# A nanobody against a Bacteroidales replication protein

The target was a replication protein from Bacteroidales, possibly a single domain of it.

Target sequence: MNTRLSKKETMVYGNIEVMADVIGGNKYFTFAELYDFDLDNTKDELKEILNSLTEKGYLKSFNDFDKTYRVLK

Starting nanobody sequence: QVQLVESGGGSVQAGGSLRLSCAASGRTLSEYVVAWFRQAPGKERENVAVIGRRGVTTYYAESVKGRFTISRDNAKNTVYLQMNSLKPEDTAVYYCAALRGRPKSFTSEDSYDYWGQGTQVTVSS

In silico complex, binder last:
Amino acid sequence: MNTRLSKKETMVYGNIEVMADVIGGNKYFTFAELYDFDLDNTKDELKEILNSLTEKGYLKSFNDFDKTYRVLK
Amino acid sequence: QVQLVESGGGSVQAGGSLRLSCAASGRTLSEYVVAWFRQAPGKERENVAVIGRRGVTTYYAESVKGRFTISRDNAKNTVYLQMNSLKPEDTAVYYCAALRGRPKSFTSEDSYDYWGQGTQVTVSS
């Protein structure tokens, strides 16, 4: 798997970092929280980007009811 | 372009409540992250609260946490700030601001593109 980030992945990963300031600064977030602050992507596009970030080792997906992720890097 | 108009400001005694409204026109507010800021005399403008585009996530400055509630009604194209247990130090001009796009910070005034004219809140002892 290529672990280099695409432009879109870099932007989403950056948005996760900025969002952390308003969700308590922790390394966990839900899909709904991120989608609340991401106007650039459709829901499906954001899901694909988060899947790719997870496969590349930038996030861990818990596959729980709330669609929780943890930032790894 | 979105235009923002605040209302609901006024004078109240300490311990009282006020509800501020931020009504938008020109564009639907559901496309924007919205924040309330305030500026007291002689002080820099500071963030009070932030609400995500669909209202899933809210943020509050520590000084107002537990007393203020930000909410949105996208059908009415309006964002609210319910202010309870008001203190004299809450006296300020309150501004709503809207952001579309990717900011460096959701709590920095420099990130927000559109601003209302402000509404005065005065809390007396």

The site spanned two helical stretches of the target and an adjoining loop. One stretch presented M11, N15, V18, M19 and V22, the other presented A32, Y35, D36 and F37, and the loop added L39. The nanobody met this surface mainly through CDR2 and CDR3.

Nothing was measured at the bench: all structures and effects on binding were computed. Residues are numbered sequentially along each chain, not by an antibody scheme. Each mutant was built on and compared with the reference, the best design up to that point.

## CDR3, CDR1 and the helical face

The substitution T107F changed a CDR3 threonine that only grazed target V22. The predicted result was a large loss of binding, and the starting design remained the reference. The phenylalanine lay against target D21 and V22, while binder V56 reached target E33 and binder R102 formed a salt bridge with target D40. However, binder F106 lost target M19. The bulky ring may have shifted CDR3 and unseated its neighbour, at a cost the added contacts did not repay.

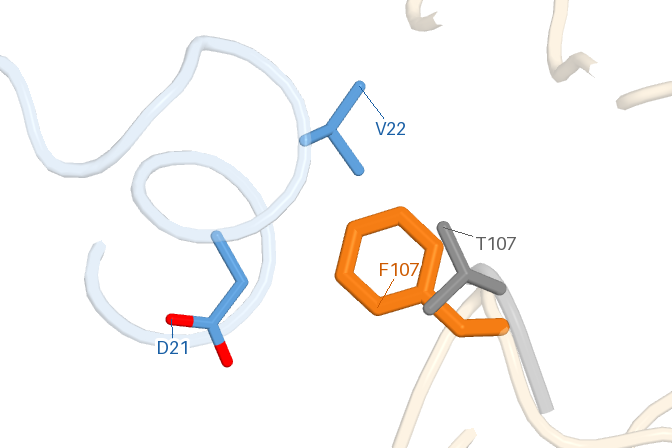
T107F beside target D21 and V22, with the old side chain in gray, the new one in orange and target residues in blue. Dashes in these pictures mark polar contacts in a single prediction; a bond that most other predictions lack is treated as absent in the text.

In CDR1, T28S trimmed a threonine that had no stable contact with the target. Introduced into the reference, it preserved predicted binding and was not retained. Serine made no lasting contact either, so the missing methyl group probably had no role in recognition.

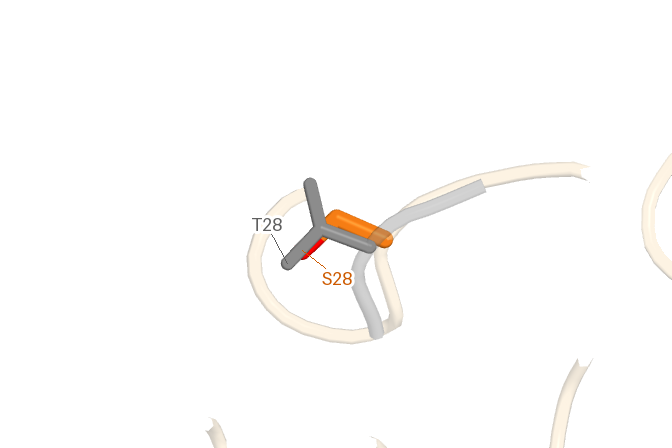
T28S, with no target residue near enough to be drawn.

R102I replaced a CDR3 arginine that rested on target M11 and N15 and hydrogen-bonded to N15. Its effect was to reduce predicted binding, and it was set aside. Isoleucine still touched N15, and binder V56 gained target E33, but the hydrogen bond and the M11 contact disappeared. This part of the helix seemed to suit a long side chain with a polar tip.

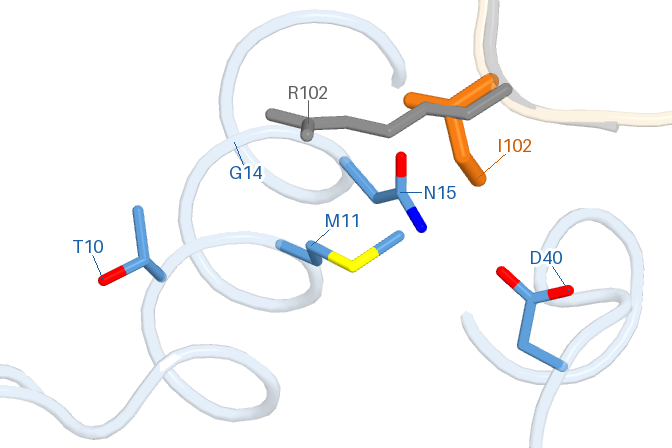
R102I with target T10, M11, G14, N15 and D40.

## The surface around target F37

T57V altered a CDR2 threonine that lay against target F37 and hydrogen-bonded through its backbone to target D36. The mutant proved a winner in predicted binding and became the reference. Valine kept both interactions and added target V22, I23 and E33, while binder V56 also reached E33. Valine is nearly the same shape as threonine, with a methyl in place of the hydroxyl. It probably fitted these largely nonpolar surroundings without the cost of burying a polar group.

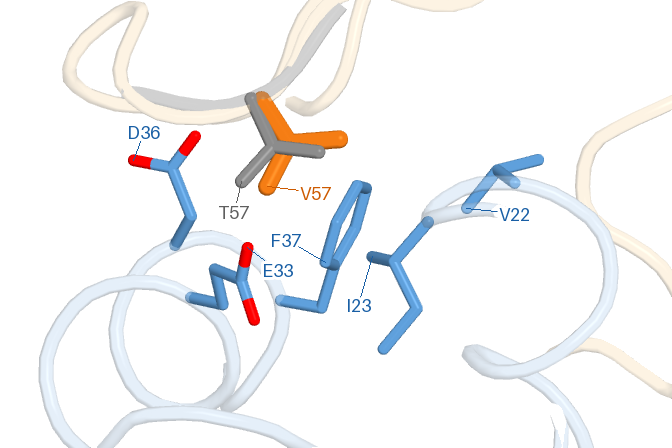
T57V among target V22, I23, E33, D36 and F37.

F106Y added a hydroxyl to the CDR3 ring that sat on target V18, M19, V22 and F37. The upshot was improved predicted binding, and the substitution was carried forward with T57V. Tyrosine covered the same residues, and binder R100 came to rest on target L39. No hydrogen bond to the target appeared for the hydroxyl, so the contacts did not clearly explain the gain.

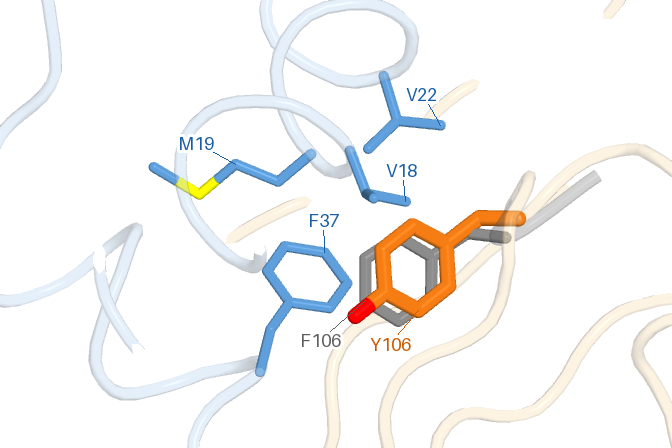
F106Y against target V18, M19, V22 and F37.

R53Y exchanged a CDR2 arginine that touched target D36 and L39. In the reference, it also hydrogen-bonded to the backbone of target Y35 and D38, and its own backbone paired with that of D36. Built into this design, the substitution tightened modelled binding, giving a new reference, T57V+F106Y+R53Y.

Tyrosine gave up the bonds to Y35 and D38, but kept the backbone pairing and lay across D36, F37 and L39. Binder R54 and R102 gained hydrogen bonds to the backbone of target D38 and M11, respectively, and binder S105 gained one to target D21. The contacts of binder V56 with target E33 and binder R100 with target L39 lapsed. The ring probably made a better cover for F37 and L39, while the neighbouring arginine took over the bond to D38.

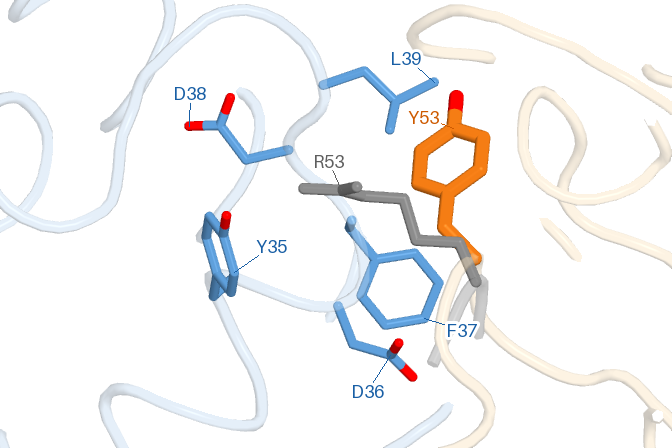
R53Y with target Y35, D36, F37, D38 and L39.

## The rim and the approach to target D36

E31K reversed the charge of a CDR1 residue that just brushed target L39. This left predicted binding essentially as it was, and the reference stood. Lysine settled against L39 but formed no salt bridge. Although the site was acidic, a positive charge apparently offered little without a partner in reach.

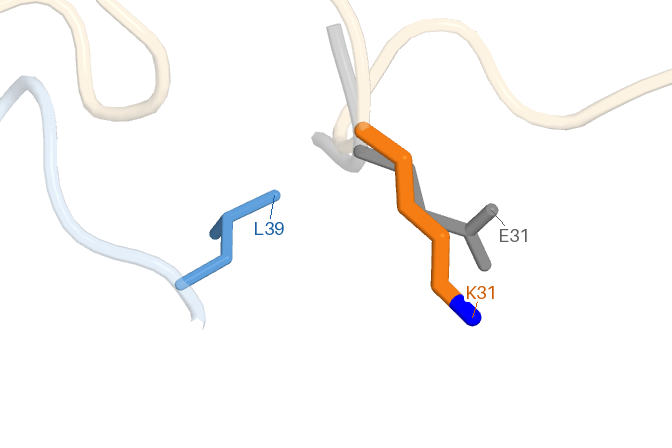
E31K beside target L39.

Y59F removed the hydroxyl from a CDR2 tyrosine that leaned on target V22. The mutant was judged neutral for predicted binding and was not adopted. Phenylalanine held the same contact, suggesting that the hydroxyl was dispensable.

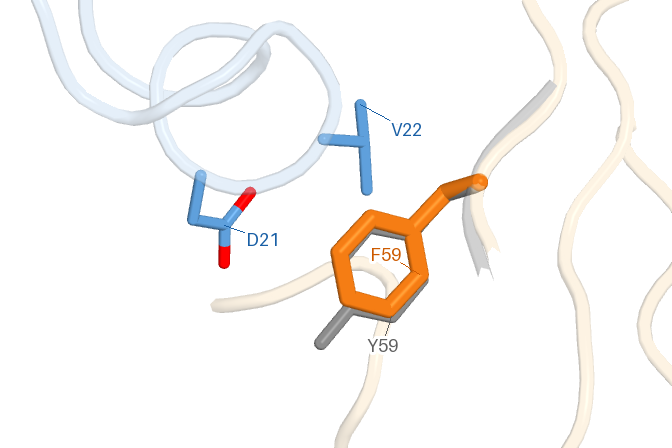
Y59F near target D21 and V22.

G52R placed a long, charged side chain on a CDR2 glycine that lay at the edge of contact with target D36 and F37. Predicted binding deteriorated sharply, and the mutant was discarded. The complex could not be modelled with confidence, so no new contacts could be assigned. There was plausibly no room for arginine where the binder's backbone approached the target so closely.

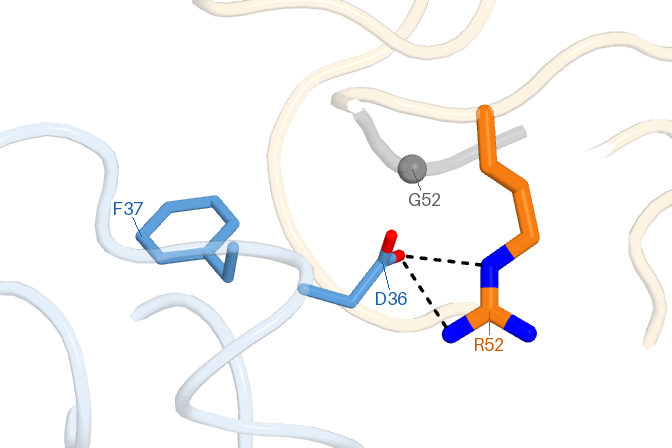
G52R with target D36 and F37.

R100L replaced a CDR3 arginine that now made only glancing contact with target L39. In the model it maintained binding, and the reference was unchanged. Leucine found no steady partner, although binder Y53 gained a contact with target D38. The position seemed too peripheral for either its charge or its hydrophobicity to matter much.

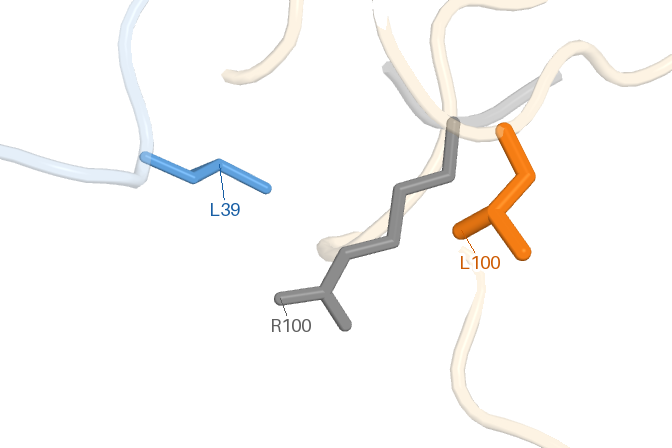
R100L near target L39.

L99V shortened a CDR3 leucine that had no persistent contact with the target. It left computed binding about level and was not kept. Valine likewise stayed clear of the target. The hydrogen bond from binder S105 to target D21 disappeared, which suggested that this bond contributed little.

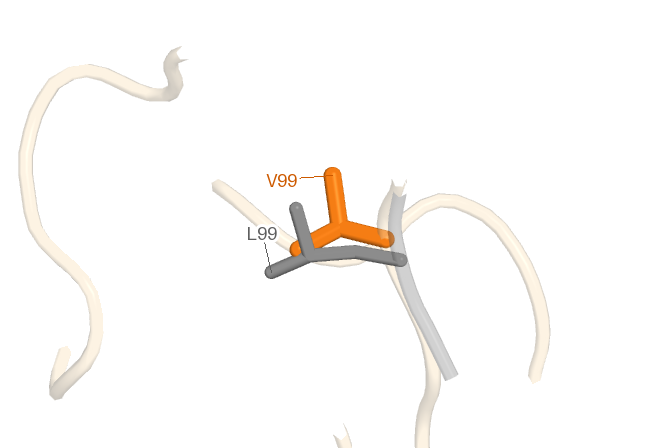
L99V, with no target residue within drawing range.

## CDR2 side chains and the CDR1 edge

Y59I put a β-branched aliphatic residue in place of the CDR2 ring on target V22. The mutant was a loser in predicted binding, so tyrosine stayed. Isoleucine still touched V22, but binder V57 lost target V22 and I23, and binder S105 lost its bond to target D21. Since phenylalanine had been tolerated, a flat ring may have helped to hold the neighbouring residues against the helix.

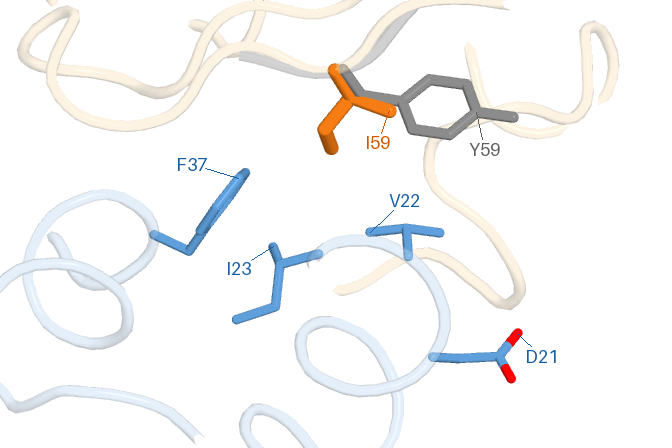
Y59I with target D21, V22, I23 and F37.

R54L changed a CDR2 arginine that lay along target Y35 and hydrogen-bonded both to its side chain and to the backbone of Y35 and D38. The backbone of R54 also bonded to target D36. The outcome was weaker predicted binding, and arginine was retained. Leucine preserved the packing on Y35 and the backbone bond, and binder R100 regained target L39. The hydrogen bonds of the guanidinium group were gone, however, and nonpolar contact apparently could not replace them.

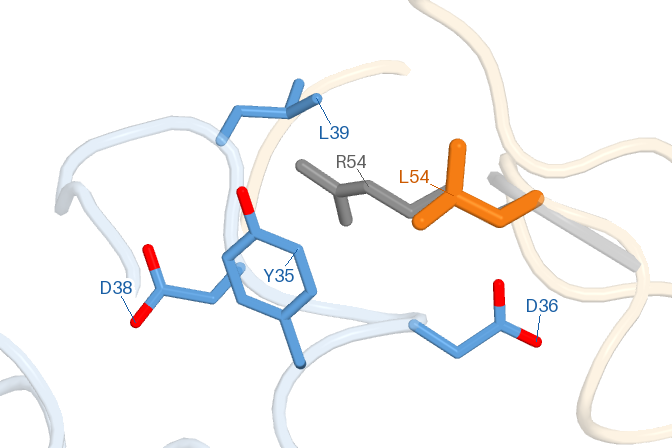
R54L among target Y35, D36, D38 and L39.

S30P introduced proline at a CDR1 serine that scarcely reached target L39. Placed in the reference, it sustained predicted binding and was not taken further. Proline remained just as marginal to L39, and the loop seemed to accept the more constrained backbone.

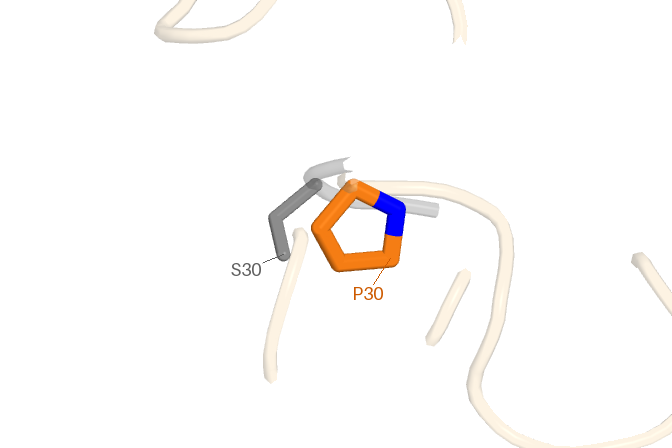
S30P, shown without target residues because none lay close enough.

Y59L substituted leucine for the CDR2 tyrosine that rested on target V22. It greatly reduced predicted binding, and the reference was kept. Leucine maintained the V22 contact, but binder Y106 lost target M19. As with isoleucine, the disturbance appeared in other residues, consistent with an aromatic ring supporting the surrounding interface. The contacts did not establish why leucine fared worse than isoleucine.

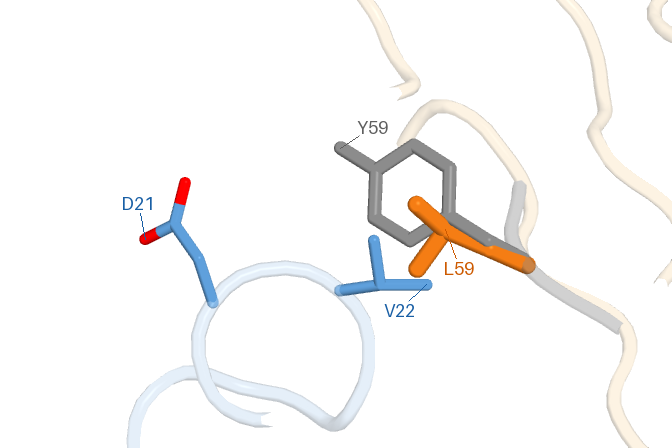
Y59L near target D21 and V22.

V57I enlarged the CDR2 valine that nestled among target V22, I23, E33 and F37 and bonded through its backbone to target D36. The substitution counted as a loss for predicted binding, and valine stayed. Isoleucine kept all of these contacts except V22. Taken with the threonine result, this implied a snug space that favoured a nonpolar residue but had little room for an extra carbon.

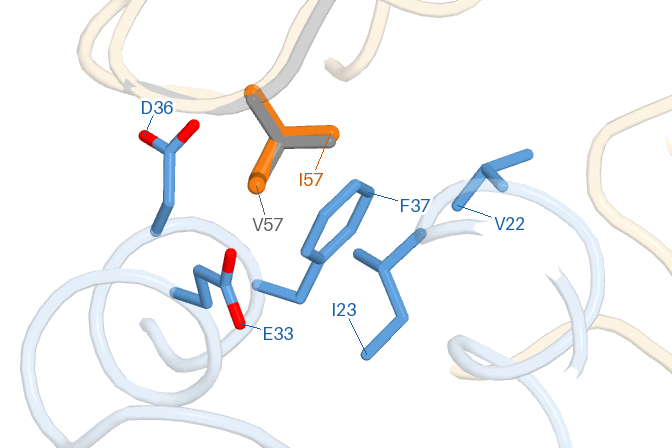
V57I among target V22, I23, E33, D36 and F37.

## What the target asked of a binder

The best design was R53Y+T57V+F106Y. It was predicted to bind far better than the starting nanobody, and its interface was modelled with confidence.

Final nanobody sequence: QVQLVESGGGSVQAGGSLRLSCAASGRTLSEYVVAWFRQAPGKERENVAVIGYRGVVTYYAESVKGRFTISRDNAKNTVYLQMNSLKPEDTAVYYCAALRGRPKSYTSEDSYDYWGQGTQVTVSS

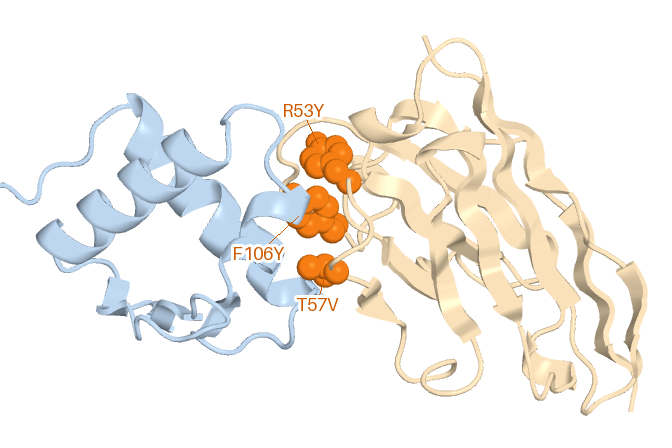
The whole final complex, with the target in pale blue, the binder in pale orange and the side chains that differ from the start as orange spheres.

In the models, CDR2 carried much of the interface. The backbone of binder residues 53 to 57 hydrogen-bonded to target D36, while binder V33, Y53, V57 and Y106 gathered around target F37. CDR3 covered the other helical stretch, with R102, P103 and Y106 all touching target V18.

On the binder, the predictions favoured tyrosine at 53, a small nonpolar valine at 57, and an aromatic ring at 59, with or without a hydroxyl. At 106 they preferred tyrosine to phenylalanine over the patch formed by target V18, M19, V22 and F37. Arginine was favoured at 54 and 102, where its reach and hydrogen bonding suited the target's polar groups. The substitutions tried at 28, 30, 31, 99 and 100 made little difference.

The predictions argued against a large side chain in place of binder G52 or T107, isoleucine at 57, and aliphatic replacements at 54, 59 or 102. Overall, they favoured a closely fitted nonpolar and aromatic centre around target F37 and V22, bordered by hydrogen bonds, with CDR2 left free to lie tight against target D36.